# Interface edits in a minibinder against an FkbM-family methyltransferase

The binder covered a largely nonpolar surface of the FkbM-family methyltransferase from Mycolicibacterium tokaiense, made up of a strand and neighbouring helices, with polar and charged residues around the rim.

Target sequence: MFVTVSQHIGDDVELKKAIRTAQTYAGPLVDVKAWGQRKLRQVRHAPSDSCYRAFEKLPISAGQQFLDIGANRGQTIDSLRLYHKSAAVVAFEPNPVLAARLSKRYENDPNVTIHAFGLGDENGFFELFVPYYRGFMFDGLASFDYDSAHGWLNARRIYGFDEKHLKIERQRCEIRRWDEVGTTVARRYG

Starting sequence of the 66-residue minibinder: MKGKARVIKSKESILIIVYNENGLFPVPKHTKRSVQSEEELKAIARDVAKALGIDELEFSEEELED

Computed backbone of the complex, before any changes:
């Protein structure tokens, strides 16, 4: 019986608002949540996105590397590792906080390399604006444009929203040119 | 320089993987399956490939069974 689609849509919006709100009070526990989600993926043998099942049949040759551009919290690497336990991975993450966490997580995996820089049209250091609410990092809302980073979190998105708890931090992110990534990767071959 | 792009479609999402003899990389963002989203994702794949020195990109498509 399919009786009230509009009610389910409303419930979904309020559920997302509630989850988002709860995360801001558990800011120090974000690594525990990510750890738990990673363990669940391993137990279920299911990747973070259904399309990543294509990794199972991905023909990764011994001399090839998987390039993870914008590694974020490691979801793509973890999904690849469900099917390729030892494939060579080179990952790029411009957010220095996330890059440091990735480096620590994979420090004992000799086949994973984490680079703390992003790829773009020119070399340089750029400011990334990262919103925090009550200390919880909303890394997915980060932007090189302040107004874009600032404007998404409000009373429609967080119960009991108080702007005094919203902080926009500036992260100095290294960007290297796309055409230089071949030099970084090719050093392994010659 | 030549490269290949696999367009992998499932019931809910589209993933494009660009590769050549040196390595493989998924396009950084994939979207729900739609005509507008698929063409936008292909355009991103071409831009990424060009930036990596891949001048020709040969597309192929694959459907994943659910």

All structures and binding outcomes described here were computed predictions, and none was measured experimentally. Each variant was made from, and compared with, the best design up to that point, termed the parent sequence. Edits always refer to binder positions.

1. S13T+L15R altered the binder's second strand, where Ser13 hydrogen-bonded to target Asp49 and Leu15 lay against target Cys51 and Tyr52. In terms of predicted binding, the pair was a step backward from the parent sequence. The variant could not be placed reliably on the target. Putting a charged arginine into a nonpolar contact was a plausible cause, although the two edits were not separated.

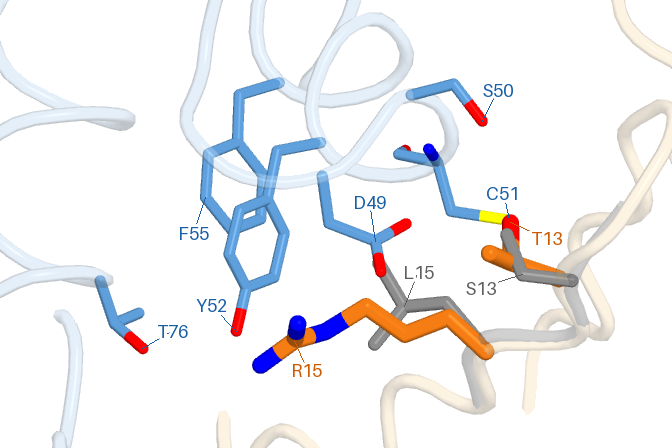
S13T+L15R is overlaid on the parent's pose near target Asp49, Cys51 and Tyr52, with old side chains in gray, new ones in orange and target residues in blue. Only one of the repeated predictions is pictured each time, with dashes for its possible hydrogen bonds; a bond that most other predictions lack is treated as absent in the text.

2. I8P+E21Y replaced Ile8, which rested on target Ala54 from the first strand, and loop residue Glu21, which grazed target Gln64. Of the two sequences, the better predicted binder was the parent. No dependable bound arrangement emerged. Proline lacks a backbone amide hydrogen and may have disturbed the strand.

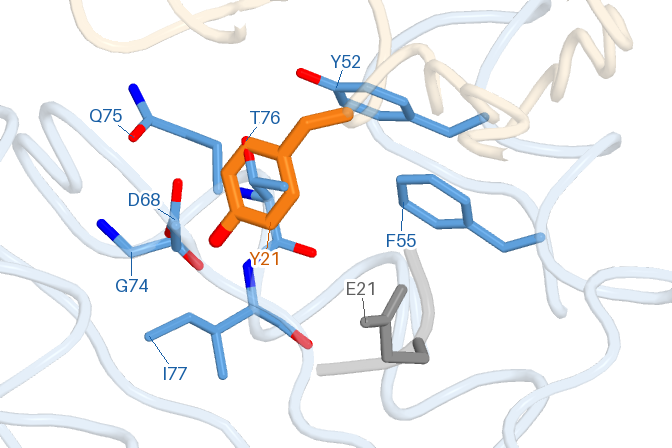
E21Y is overlaid on the parent's pose, with target Tyr52, Phe55, Asp68 and Thr76 drawn.

3. L15F+I17W+N20H+F25M changed Leu15, next to target Cys51 and Tyr52, and Ile17, next to target Phe55 and Leu58. It also replaced Asn20, which had a backbone hydrogen bond to target Gln64, and Phe25, which contacted target Leu67. Modelled binding came out weaker than for the parent sequence. The new contacts were uncertain, but two larger aromatic groups on the second strand may have crowded the target helix.

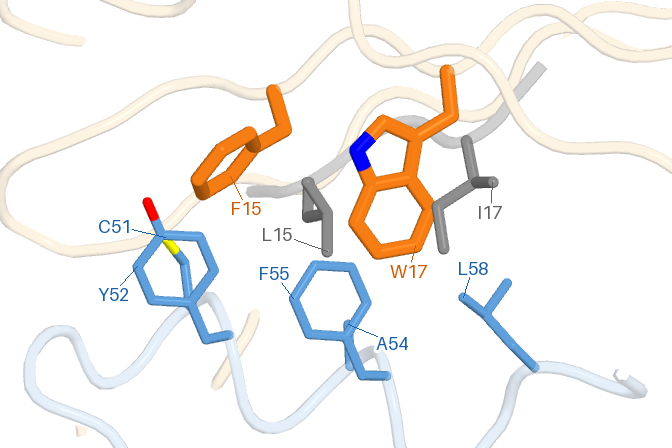
L15F+I17W is shown with target Cys51, Tyr52, Phe55 and Leu58.

4. I17W+A51T+L52M+D66S involved Ile17, beside target Phe55 and Leu58, and helix residues Ala51 and Leu52, beside target Trp178 and Val181, respectively. Binder Asp66 formed a salt bridge with target Arg53. As far as predicted binding went, the combination was detrimental. The complex was too poorly defined to show why; extra bulk at position 17 and removal of the charge at position 66 were both candidates.

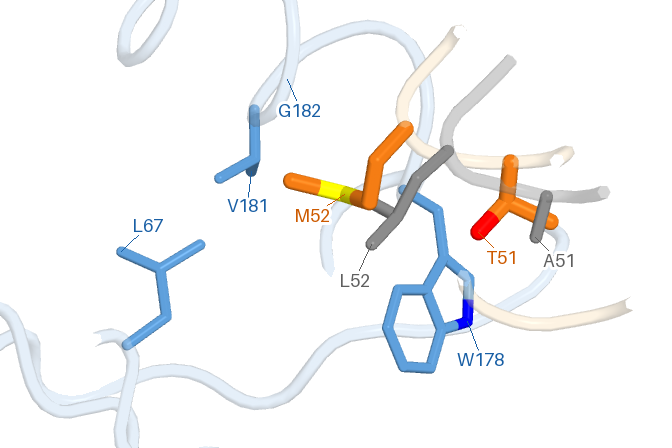
A51T+L52M is shown with target Leu67, Trp178, Val181 and Gly182.

5. S10R+E21W+F25Y+L52R replaced Ser10, hydrogen-bonded to target Ser50, and Glu21, in marginal contact with target Gln64, along with Phe25 and Leu52, which met target Leu67 and Val181. In computed binding, this set fell behind the parent sequence. It yielded no trustworthy placement. A hydroxyl and a charge introduced at nonpolar contacts may have been costly to bury.

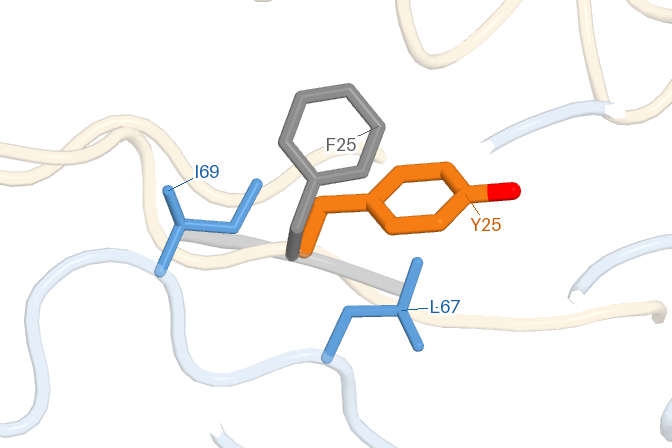
F25Y is shown with target Leu67 and Ile69.

6. I17S+E65R changed Ile17, which covered target Phe55 and Leu58, and Glu65, which had a backbone hydrogen bond to target Arg53. Between the parent sequence and this variant, the parent was expected to bind better. The variant's position remained unresolved. Small, polar serine probably could not supply the hydrophobic surface of isoleucine, though the arginine may also have contributed.

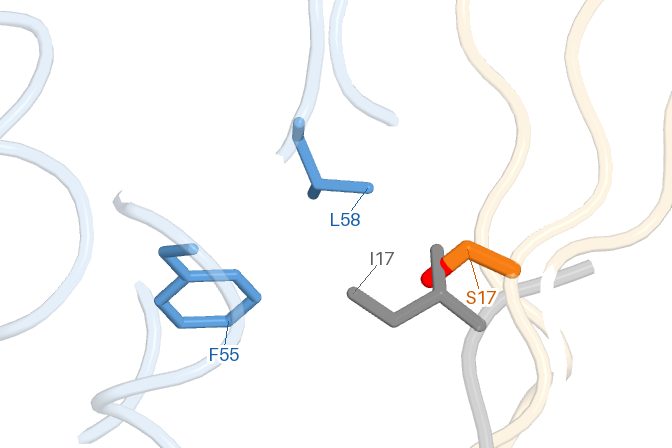
I17S is shown with target Phe55 and Leu58.

7. N20K+F25Y+A51N+L52R replaced Asn20, linked by a backbone hydrogen bond to target Gln64, and Phe25, Ala51 and Leu52, which contacted target Leu67, Trp178 and Val181, respectively. With these edits, predicted binding came out weaker than for the parent sequence. No contacts could be assigned with confidence. Making three nonpolar contact residues more polar was a likely liability.

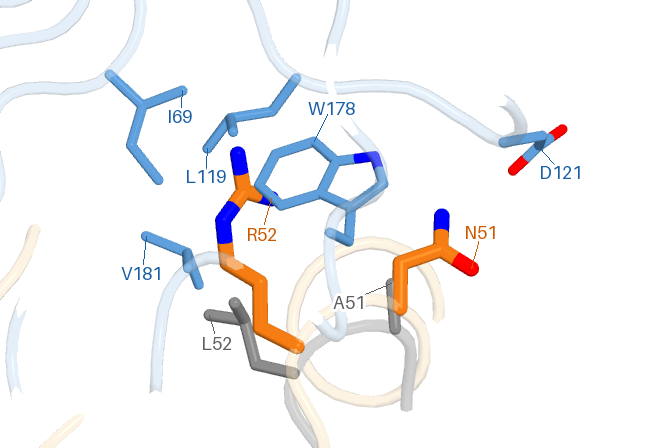
A51N+L52R is overlaid on the parent's pose near target Asp121, Trp178 and Val181.

8. L24M+P28R altered the third strand. Leu24 lay against target Leu58 and Gln64 and shared backbone hydrogen bonds with target Gln65 and Leu67, while Pro28 contacted target Ile69. For modelled binding, the pair was neutral, and the parent sequence was kept. The binder shifted, leaving Met24 only brushing target Gln65 and Val185, and Arg28 without a consistent partner. The contacts did not explain why these losses were tolerated.

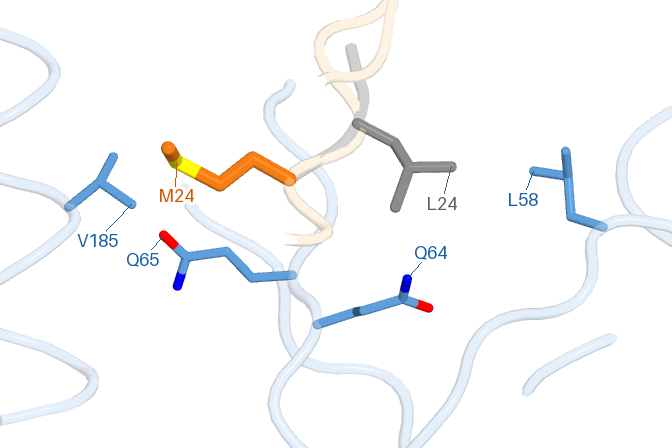
L24M is shown with target Leu58, Gln64, Gln65 and Val185.

9. I14N+E21D changed two peripheral residues, Ile14 and Glu21, which lightly touched target Cys51 and Gln64, respectively. In terms of predicted binding, it was neither a gain nor a loss, so the starting design remained the parent sequence. Both light contacts persisted, the binder moved, and its Glu12 gained a hydrogen bond to target Ser50. Neither edited side chain appeared to contribute much to the interface.

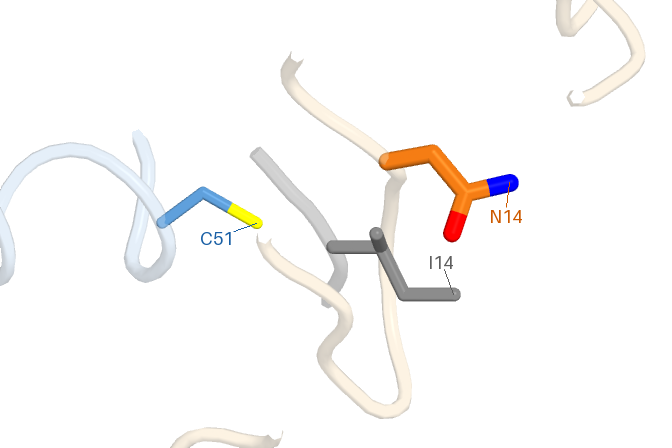
I14N is shown with target Cys51.

10. L64I+E65P lay near the binder's C terminus, where Leu64 contacted target Cys51 and Glu65 made a backbone hydrogen bond to target Arg53. Of the two sequences, the better predicted binder was the variant, which became the parent sequence. Ile64 rested on target Ala54, Pro65 skimmed target Ser50 and Arg53, and binder Ser10 lost its hydrogen bond to target Ser50. Beta-branched isoleucine and proline both restrict the backbone and may have steadied this end of the chain; the contacts alone did not account for the gain.

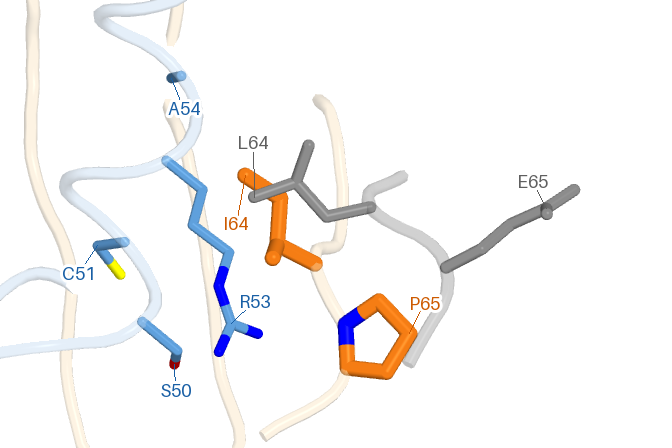
L64I+E65P is shown with target Ser50, Cys51, Arg53 and Ala54.

11. L15V+K29A shortened Leu15, now seated among target Cys51, Tyr52 and Phe55, and Lys29, which contacted target Met1. Computed binding came out far weaker than for the parent sequence. The variant had no well-defined position on the target. Valine may have been too short to fill the leucine site, but the loss of lysine could also have mattered.

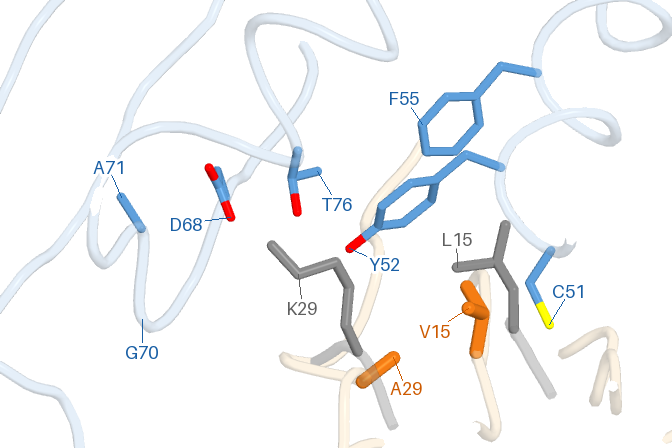
L15V+K29A is shown with target Cys51, Tyr52, Phe55, Asp68 and Thr76.

12. I8M+L15V replaced Ile8, which lay on target Cys51 and Ala54, and again shortened Leu15 at target Cys51, Tyr52 and Phe55. As far as predicted binding went, the pair was strongly detrimental. The bound arrangement was again unreliable. Two large losses sharing L15V suggested a need for leucine's reach, although that edit was never tested alone.

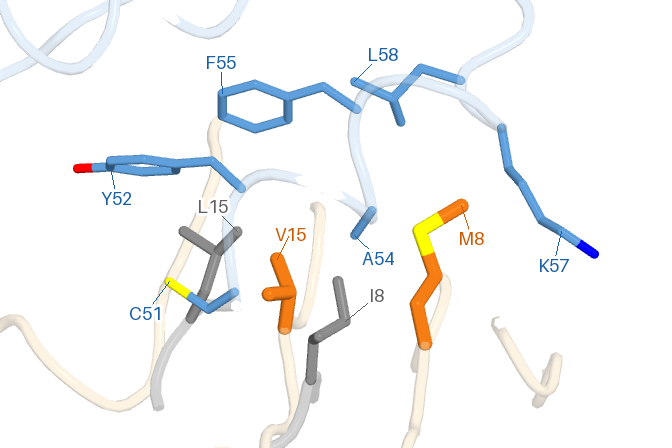
I8M+L15V is shown with target Cys51, Tyr52, Ala54 and Phe55.

13. L24I+P26S changed the third strand, where Leu24 contacted target Leu58 and Pro26 contacted target Phe66 and Leu67. In modelled binding, this was an improvement over the parent sequence, and both edits were carried forward. Ile24 reached target Leu58, Ile60 and Phe66, Ser26 lay against target Phe66, and both formed backbone hydrogen bonds with target Leu67. Binder Ile64 also gained contact with target Arg53. Replacing proline freed a backbone amide, which probably helped the binder strand pair with the target strand, while isoleucine may have added nonpolar coverage.

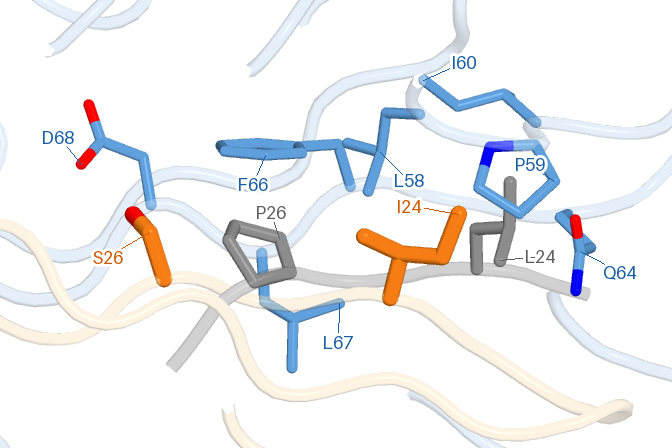
L24I+P26S is shown with target Leu58, Ile60, Phe66 and Leu67.

14. N20A+F25I+P28M+L52F replaced Asn20, with its backbone hydrogen bond to target Gln64, and Phe25 and Pro28, which contacted target Leu67 and Ile69. Binder Leu52 only just reached target Leu67, Gly182 and Tyr189. The variant was the better predicted binder of the two and became the parent sequence. Ala20 had no lasting contact, but Ile25 lay against target Gln64 and Phe66 and bonded to the backbone of target Gln65 and Leu67. Met28 stayed on target Ile69, and Phe52 fitted against target Leu67, Gly182 and Val185. Binder Gly23 gained a backbone bond with target Gln65, and binder Val27 and Lys29 met target Thr76 and Asp49. Longer strand pairing and fuller packing at position 52 were plausible reasons, though no single edit could be credited.

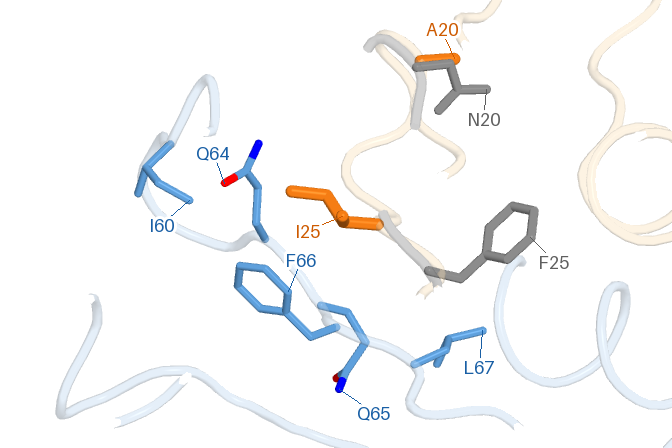
N20A+F25I is shown with target Gln64, Gln65, Phe66 and Leu67.

15. S13D+K29A changed two partners of target Asp49: Ser13 hydrogen-bonded to it, and Lys29 formed a salt bridge with it while lying against target Tyr52. With these edits, binding was predicted to be much weaker than for the parent sequence. Asp13 placed a negative charge against target Asp49, and Ala29 merely grazed target Ile69. The strand contacts also rearranged, with binder Gly23 losing its backbone bond to target Gln65 and binder Ser26 gaining one to target Leu67. Exchanging attraction for repulsion at the target aspartate probably drove the loss.

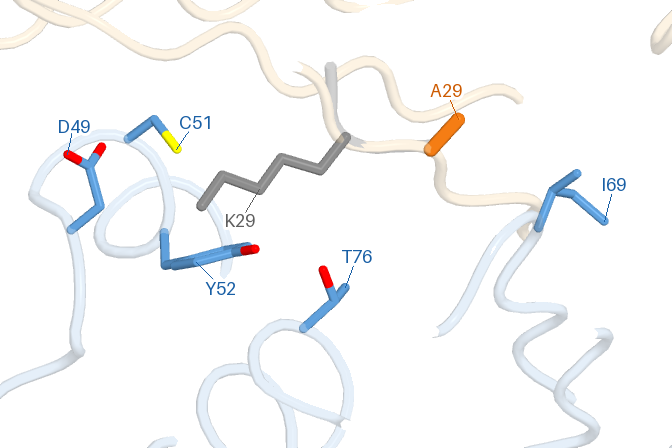
K29A is shown with target Asp49, Tyr52 and Ile69.

16. E12N+L15E+M28L+P65L replaced Glu12, which had no regular partner; Leu15, among target Cys51, Tyr52 and Phe55; Met28, on target Ile69; and Pro65, which by then had a backbone hydrogen bond to target Arg53. For computed binding, the set was highly detrimental. Asn12 brushed target Asp49, Glu15 retained only target Phe55, and Leu28 and Leu65 made no persistent contact. Hydrogen bonds from binder Arg6 and Val27 to the backbone of target Ala54 and Ile69 were also lost. A carboxylate in the nonpolar site of Leu15 was a likely cause, possibly compounded by the other edits.

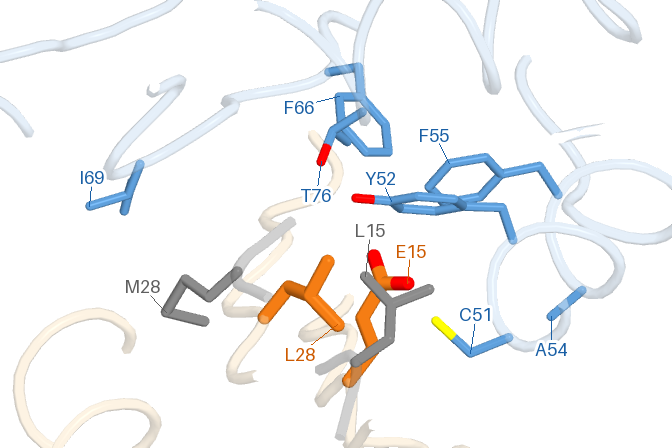
L15E+M28L is shown with target Cys51, Tyr52, Phe55 and Ile69.

The best design overall was variant 14, which carried N20A+L24I+F25I+P26S+P28M+L52F+L64I+E65P relative to the start. It was predicted to bind far better than the starting design, and its interface was modelled with confidence.

Final sequence: MKGKARVIKSKESILIIVYAENGIISVMKHTKRSVQSEEELKAIARDVAKAFGIDELEFSEEEIPD

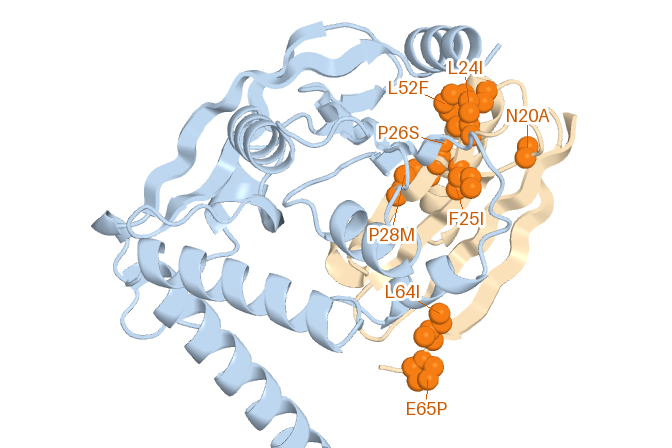
The whole final complex is shown with the target in pale blue, the binder in pale orange and side chains that differ from the start as orange spheres.

The predictions favored a binder whose third strand paired with the target backbone at Gln65, Leu67 and Ile69, through binder Gly23, Ile25 and Val27. The best design had isoleucine at positions 24 and 25 and no proline at 26 or 28. Against the target helix bearing Cys51, Tyr52, Ala54 and Phe55, the preferred binder residues were the aliphatic Ile8, Leu15 and Ile17, with Ile64 and Pro65 alongside. The binder's helix covered target Trp178 with Ile44, Val48 and Ala51, and set aromatic Phe52 against target Leu67, Gly182 and Val185. At target Asp49, the predictions favored a neutral hydrogen-bond donor at binder position 13 and a positive charge at 29.

Variants were predicted to bind less well when they included a shorter, aromatic or charged residue at binder position 15, tryptophan or serine at 17, proline at 8, arginine at 52, aspartate at 13 or alanine at 29. These were the changes to avoid, with the caveat that every variant combined edits, so each single-position preference remained an inference.